# Shaping a minibinder for a bacterial acetyltransferase

The target is [ribosomal protein bS18]-alanine N-acetyltransferase from an Acidobacteriota bacterium, and the sequence shown may be just one domain of it.

Target sequence: MRLTDVDAVARIEAASFSAPWNRGHFRHELEHNPYSVNRVLRRGGSVIGYALVWILDGELQVNKIAIDAAQRGRGFGRLLMQRMLKLAAEARCRRVTLEVRPGNAAARALYAKLGFAEAGRRVDYYGPGKEAILMRLDVPSARGT

The 90-residue starting binder: NTLYIYVRPAYDDVHATLVVHYPDGRHAVIPLRREDIKEVAKEIIEEAAKEFPGLKAIVYSPGNLRKYLKGLKVKGVEIEIVPFPREVQQ

Co-folded model of the target and the binder:
Amino acid sequence: MRLTDVDAVARIEAASFSAPWNRGHFRHELEHNPYSVNRVLRRGGSVIGYALVWILDGELQVNKIAIDAAQRGRGFGRLLMQRMLKLAAEARCRRVTLEVRPGNAAARALYAKLGFAEAGRRVDYYGPGKEAILMRLDVPSARGT
Amino acid sequence: NTLYIYVRPAYDDVHATLVVHYPDGRHAVIPLRREDIKEVAKEIIEEAAKEFPGLKAIVYSPGNLRKYLKGLKVKGVEIEIVPFPREVQQ
């Protein structure tokens, strides 16, 4: 992700989440957060999705993944997550974690197929009465040698 | 001069972590009990305000930890609380 991508990322963010970040928040992550690893997915030169992750203390923490609404259901979310899993292995992370809404059945099914398992639930995580499912994947290469 | 504080839950329901990012690029990672979030965040902001004139603080929190920031104020410092749960939309 480059500073020139921020407008496209912010548009996808605003269409994807109920409390979206603004351009200033993304700029800060790109320029000033040493834990942040940010990626975009392009199709025909256009940004169609992004991932905002932290690598901290041997863990890859997925903070945001979003695919442009017009591009969903085409396997791009899987490609972007598989890229994040590759980054986690390259960085020798022990695990990858994320939160997902219980009603996001598509994301839950995808992440289960990729090897994530439910590791807990967080009461009121998205607001009053709105829990999250914590999902975790243990990275096999961190154990081998 | 902007100070960033990320309030992050631990795996248990008792602890959290403050990830702090100072205007000069310094950072700190502070594990703590959730009941101490407000007091520790206040102390961090107060100390940073002595070092950095005109300080603004941005405090990121998921919904479940926002209650621990209720009434967080520091004289002479603008504090903005920004929702930042981890979330995927694919």

The target's site spans strands carrying W54, N63, I65 and E99, a helix carrying H25 and H28, and loops carrying F17, W21, Y35, R101, Y125 and Y126.

All structures here are computed, and each effect on binding is a judgment drawn from a modelled interface, not a measurement. Each step makes replacements in the working design, the best binder so far.

## The binder's tail and its neighbors

Step 1. Binder A10 hydrogen-bonds through its backbone to target R122, and binder N64 to target D124. Binder F84 rests against target W21, and binder V88 against target I65, V100 and Y111. Would A10→L, N64→K, F84→L and V88→Y tighten or loosen the grip?

Result: Loosen it greatly, by prediction. No reliable binding arrangement emerges. Tyrosine may be too large for the valine's niche, but any of the replacements could contribute.

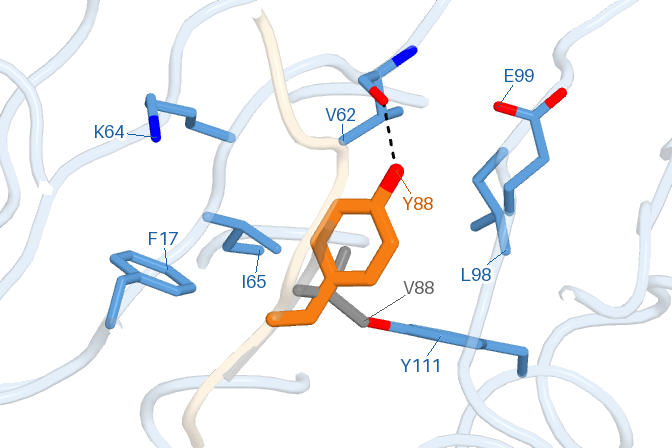
V88→Y near target I65 and Y111, with the old side chain gray, the new one orange and target residues blue. Each close-up shows one of several predicted models, with close polar atoms joined by dashes; the text counts only contacts that most of the models share.

Step 2. In the binder's sheet, Y4 touches target H28 and V29 touches target Y35. Binder N64 and P85 both meet target Y125. Y4→L, V29→N, N64→E and P85→W: keep or toss?

Result: Toss; predicted binding is far worse. The binder's placement becomes uncertain, leaving no contacts to explain the loss.

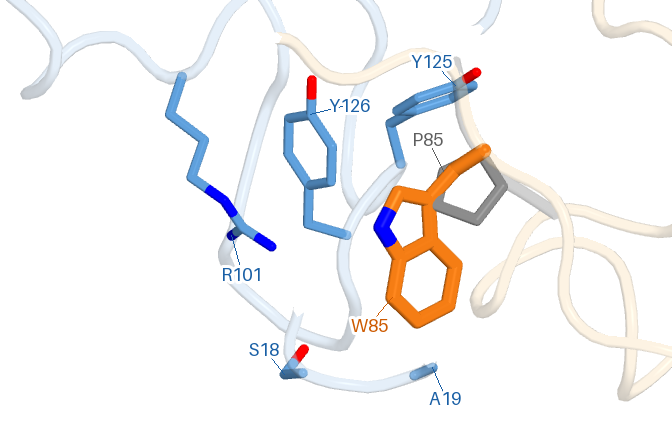
P85→W beside target A19, Y125 and Y126.

Step 3. Binder A10, P62 and V82 meet target R122, Y125 and H25, respectively, while the binder's terminal Q90 lies against target G77, A107 and L110. Claim: A10→F, P62→R, V82→I and Q90→H make a better binder. Agree or disagree?

Result: Disagree; it is expected to bind far worse. No dependable complex forms, perhaps because the added bulk crowds the interface.

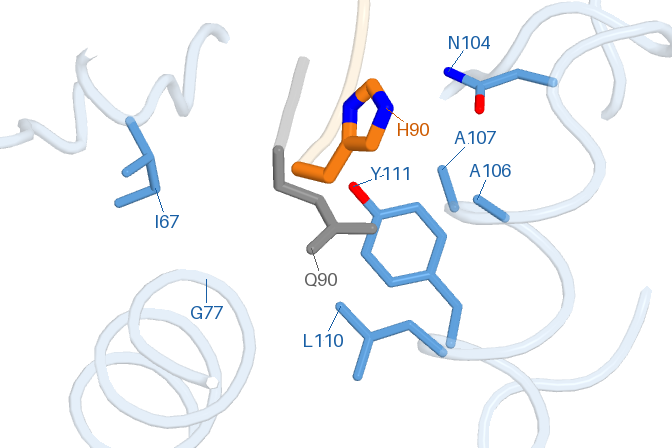
Q90→H among target G77, A107, L110 and Y111.

Step 4. Binder Y4 touches target H28. In the binder's tail, Q89 contacts target S16, F17 and R72 and pairs its backbone with target I65 and I67. Would Y4→W and Q89→H tighten or loosen the grip?

Result: Loosen it sharply, in the model. Binder W4 spreads over target H28, E29, H32 and N33, but binder H89 lacks the links to target I67 and R72. Binder R8 and Y11 also lose hydrogen bonds to target Q61 and E59, suggesting a shift in seating that cannot be pinned on either replacement alone.

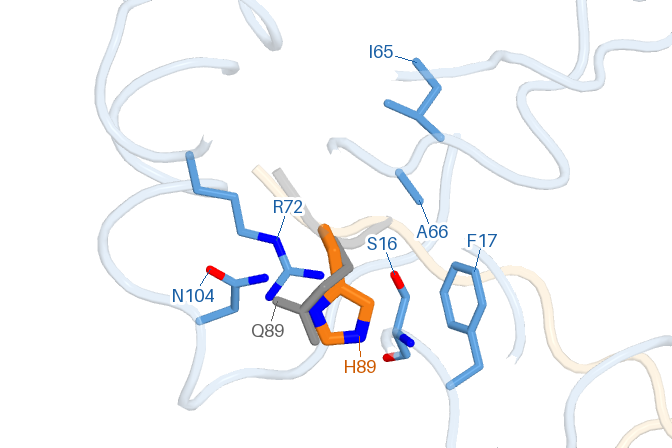
Q89→H near target S16, F17, I65 and R72.

Step 5. Binder R86 forms a salt bridge with target E99 and a hydrogen bond with target T97. Binder G63 pairs backbones with target Y125, while binder Y4 and F84 touch target H28 and W21. Y4→H, G63→L, F84→L and R86→K: keep or toss?

Result: Toss; computed binding falls steeply, with no credible docking. Lysine preserves the charge but lacks arginine's broad hydrogen-bonding head, and leucine may not fit where glycine approaches so closely.

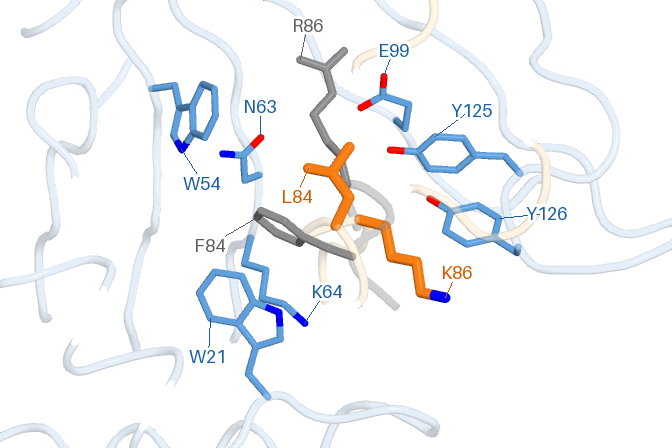
R86→K and F84→L with target W21, N63, E99 and Y125.

Step 6. Binder Y11 hydrogen-bonds to target E59 and leans on target T97 and L134. Binder E87 makes a salt bridge with target R101. Claim: Y11→A with E87→R beats the working design. Agree or disagree?

Result: Disagree; predicted binding is much weaker, and the binder has no settled position. Removing the ring and placing a positive charge near target R101 are both plausible causes.

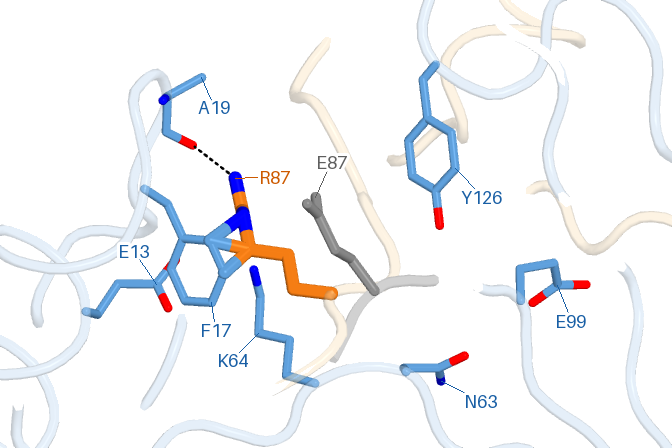
E87→R near target F17, N63 and Y126.

## Around target Y35 and Y125

Step 7. Binder P9, at the end of the first strand, touches target R122, and binder V29 touches target Y35. Would P9→K and V29→F tighten or loosen the grip?

Result: Loosen it considerably, the prediction says. No trustworthy arrangement appears. Lysine gives up proline's rigidity and may be repelled by target R122.

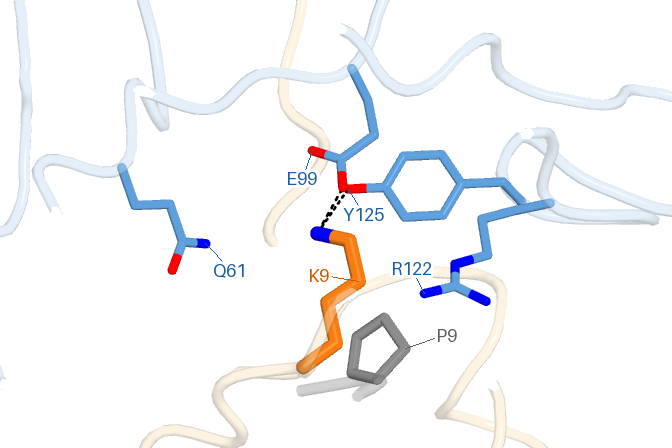
P9→K near target Q61, E99 and R122.

Step 8. Binder prolines P9 and P62 sit against target R122 and Y125, respectively. P9→R and P62→I: keep or toss?

Result: Toss; modelled binding is far poorer, again without a clear placement. Both positive residues tried at binder position 9 could clash electrostatically with target R122, though neither is tested alone. The starting binder remains the working design.

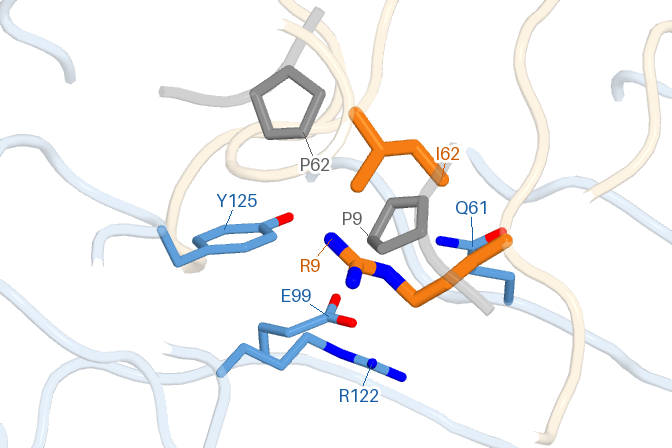
P9→R and P62→I beside target R122 and Y125.

Step 9. Binder H21 hydrogen-bonds to target H28. Binder Y60 touches target W21 and H25, binder V82 touches target H25, and binder Q89 lies along target S16, F17 and R72. Claim: H21→F, Y60→L, V82→F and Q89→H make a better binder. Agree or disagree?

Result: Agree; it is predicted to bind better, and all four replacements enter the working design. Binder F21 covers target H28, N33, P34 and Y35. Binder L60 retains only target W21, while binder F82 reaches target A19, P20, W21 and H25. Binder H89 now keeps both backbone links, to target I65 and I67. Broader aromatic packing may explain the gain, with the smaller leucine perhaps making room for the ring at binder position 82.

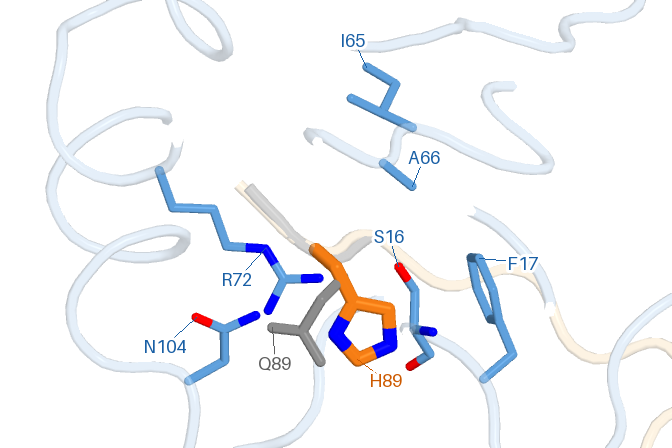
Q89→H with target S16, F17, I65 and A66.

Step 10. Binder V19 sits on target Y35 and W54, and binder F21 spans target H28 and N33 through Y35. Binder N64 pairs backbones with target D124, and binder P85 meets target Y125 and Y126. Would V19→F, F21→Q, N64→F and P85→T tighten or loosen the grip?

Result: Loosen it, as computed. Binder F19 moves to target L56 and D57, binder Q21 keeps only target P34, and binder F64 loses the backbone bond. These changes seem to outweigh a new backbone bond from binder T85 to target W21.

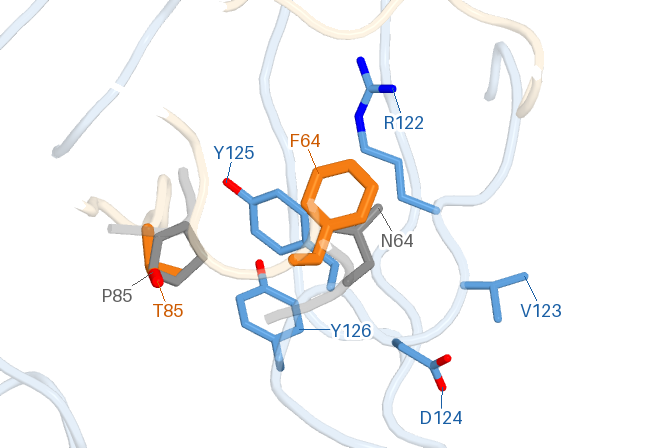
N64→F and P85→T along target R122, D124, Y125 and Y126.

Step 11. Binder Y4 and Y6 lie against target H28 and W54, respectively. Binder Y6, Y11 and N64 hydrogen-bond to target E29, E59 and D124, in that order. Y4→S, Y6→E, Y11→R and N64→Y: keep or toss?

Result: Toss; expected binding drops heavily, and the complex cannot be placed with confidence. Stripping these tyrosines probably removes too much packing surface.

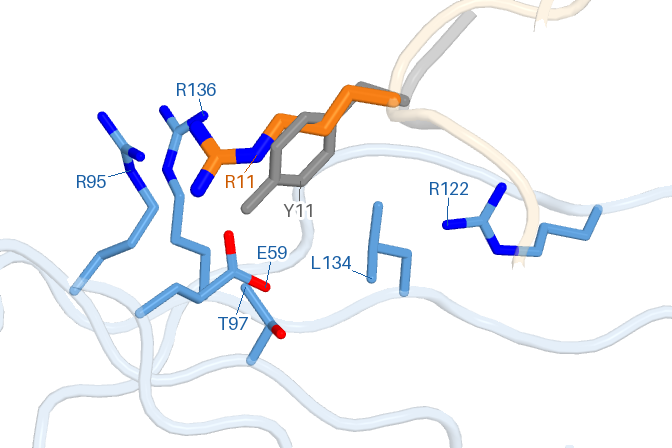
Y11→R, overlaid on the working design's pose, near target E59, R95, T97 and L134.

## The loop leading into the tail

Step 12. Binder F84 nestles against target W21, N63 and K64, and binder P85 against target Y125 and Y126. Binder F21 and F82 cover the patches around target P34 and W21. Claim: F21→T, F82→W, F84→I and P85→R improve binding. Agree or disagree?

Result: Disagree; the prediction is far worse. Binder T21 touches only target H32, binder W82 only target H25, and binder I84 merely grazes the surface. Binder R85 gains a backbone bond to target K64 but lies near positive target R101. Lost packing and repulsion likely combine.

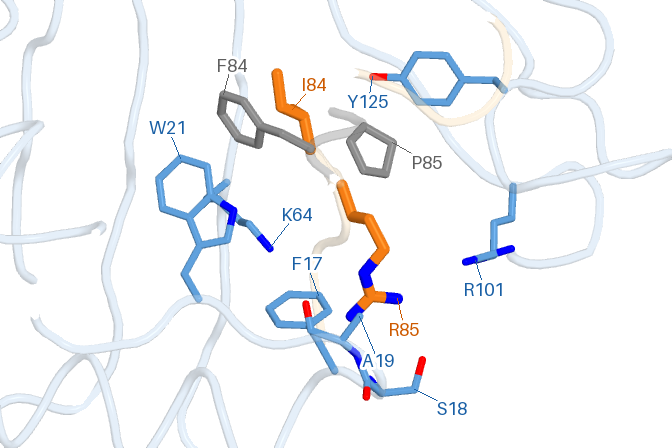
P85→R and F84→I near target W21, K64, R101 and Y125.

Step 13. Binder R8 lies on target W54 and hydrogen-bonds to target Q61 and N63. Binder F84 also touches target N63. Would R8→K and F84→Y tighten or loosen the grip?

Result: Loosen it markedly, in the model. Binder K8 loses the bond to target N63, binder Y84 forms one, and binder F82 leaves target A19, P20 and W21. Even conservative replacements apparently disturb this closely fitted region.

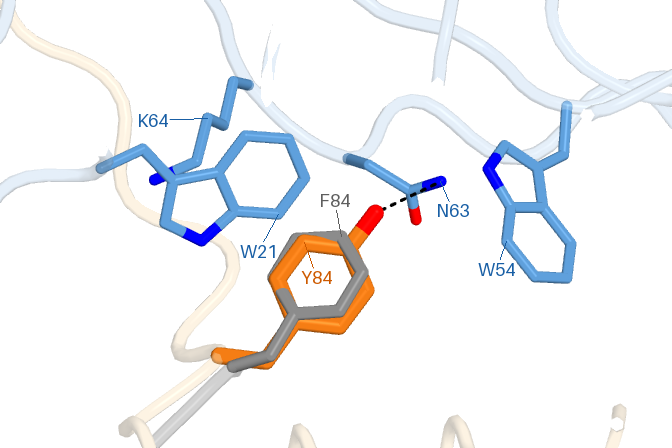
F84→Y among target W21, W54, N63 and K64.

Step 14. Binder R8 and F84 converge on target N63, binder P85 touches target Y125 and Y126, and binder E87 pairs with target R101. R8→E, F84→Y, P85→W and E87→D: keep or toss?

Result: Toss; computed binding is much worse. Binder D87 retains the salt bridge, binder W85 retains the tyrosine contacts, and binder Y84 bonds to target N63. Binder E8, however, loses its hydrogen bonds and only brushes target W54, making it a likely contributor.

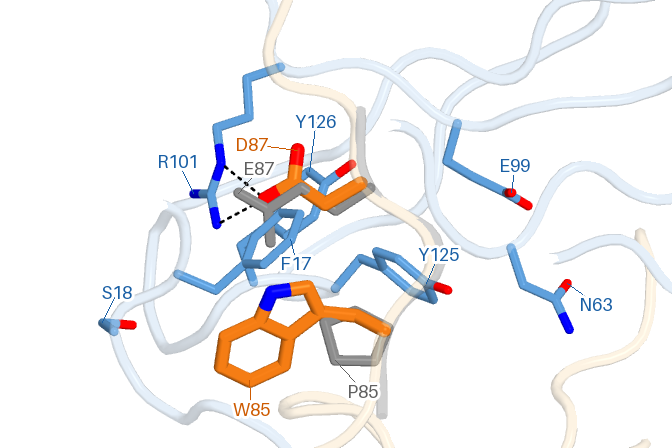
E87→D and P85→W near target F17, R101, Y125 and Y126.

Step 15. Binder P62 and N64 rest on target Y125, and binder F84 on target W21, N63 and K64. Binder Q90 now touches target G77 and hydrogen-bonds to target Y111. Claim: P62→V, N64→S, F84→Y and Q90→N make a better binder. Agree or disagree?

Result: Disagree; it is predicted to bind far worse. Binder V62 keeps its contact and binder Y84 bonds to target W54 and N63, but binder S64 keeps only its backbone bond and binder N90 scarcely reaches its pocket. The shorter side chains may leave gaps, though the tyrosine is also suspect.

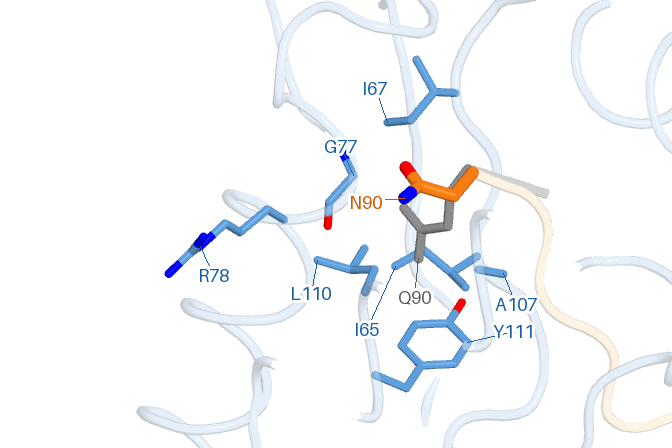
Q90→N among target G77, R78, A107 and Y111.

## The strands on either side of the site

Step 16. On the binder's first strand, T2 has no lasting target contact, while Y4 touches target H28. Would T2→E and Y4→W tighten or loosen the grip?

Result: Tighten it, by prediction, and both join the working design. Binder W4 spans target H25 and H28, and binder Y6 gains packing and a hydrogen bond with target H28. The larger ring may help, but it also appears in the poor variant of step 4, so any benefit seems to depend on context. Binder E2 makes no lasting contact, though an indirect contribution is possible.

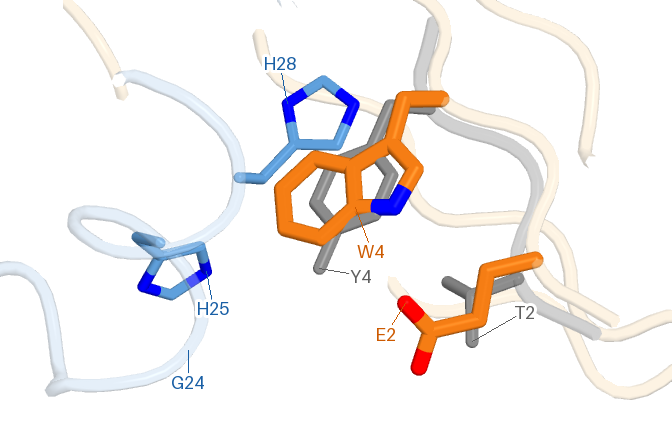
Y4→W and T2→E with target G24, H25 and H28.

Step 17. Binder P83 touches target A19. Binder E87 pairs backbones with target N63 and I65 and forms a salt bridge with target R101. P83→L and E87→K: keep or toss?

Result: Toss; modelled binding weakens greatly. Binder L83 keeps its contact, but binder K87 faces target R101 with a like charge and loses the bond to target N63. Neighboring contacts fall away too. Charge reversal is the likely cause, consistent with step 6.

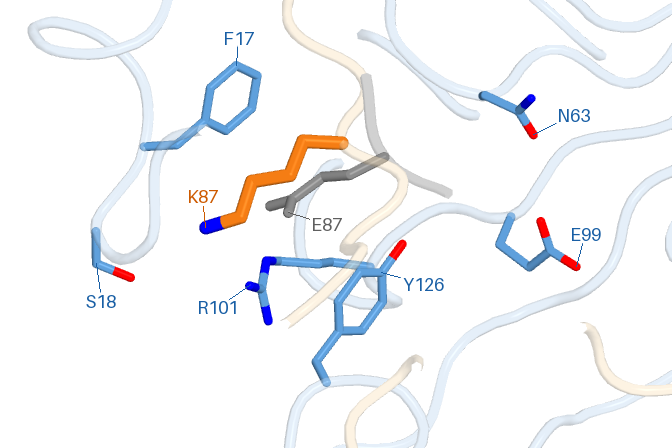
E87→K near target F17, N63, R101 and Y126.

Step 18. Binder Y6 and F21 share target H28, binder N64 meets target D124 and Y125, and binder F84 lies against target W21. Claim: Y6→R, F21→L, N64→L and F84→L beat the working design. Agree or disagree?

Result: Disagree; expected binding is far weaker, with no convincing bound arrangement. Losing several aromatic rings at once is a plausible reason.

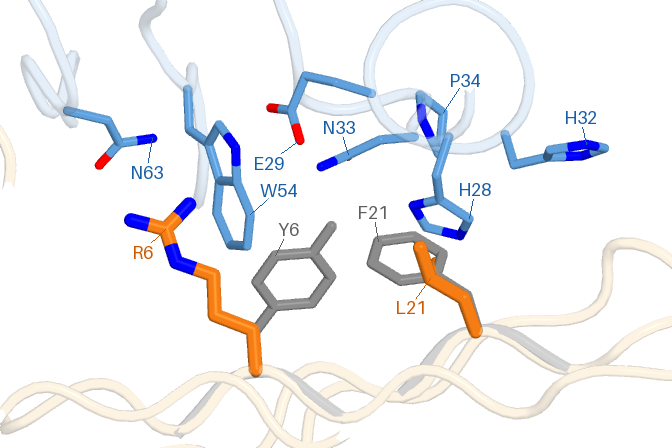
F21→L and Y6→R, overlaid on the working design's pose, near target H28, N33, P34 and W54.

## The whole interface

The best design carries T2→E, Y4→W, H21→F, Y60→L, V82→F and Q89→H, from steps 9 and 16. It is predicted to bind far better than the start, with a confidently modelled interface.

Its sequence: NELWIYVRPAYDDVHATLVVFYPDGRHAVIPLRREDIKEVAKEIIEEAAKEFPGLKAIVLSPGNLRKYLKGLKVKGVEIEIFPFPREVHQ

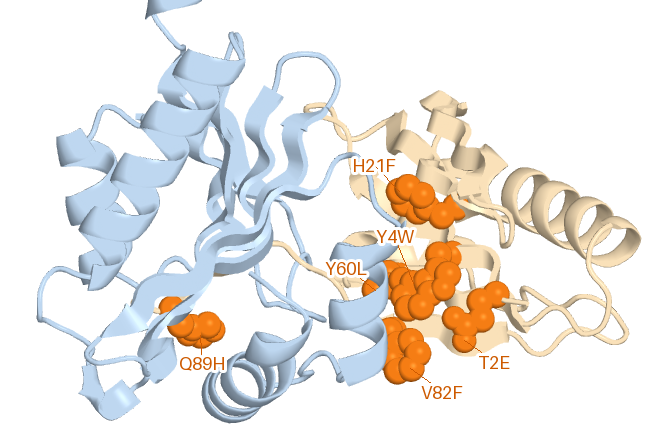
The whole complex, with the target pale blue, the binder pale orange and side chains that differ from the start as orange spheres.

Because replacements always come in groups, preferences at single positions are inferences. The predictions favor a binder tail that pairs its backbone with target N63, I65 and I67. Along it, they favor arginine at binder position 86 for target E99, an acidic residue at 87 for target R101, compact valine at 88 and a glutamine at 90 long enough to reach target Y111. Histidine is accommodated at 89. Just before the tail, binder F84 and P85 suit target W21 and the Y125–Y126 pair.

On the binder's sheet, the predictions favor aromatic residues at 4, 6, 21 and 82 around target H25 and H28, alongside leucine at 60. They also favor keeping binder R8 for target Q61 and N63, binder Y11 for target E59, and binder P9, P62, G63 and N64 against the target loop from R122 to Y125.

They disfavor variants that put positive charge at binder positions 9, 85 or 87, exchange binder F84 for an aliphatic residue or tyrosine, or strip aromatic rings from binder positions 6, 11 and 21.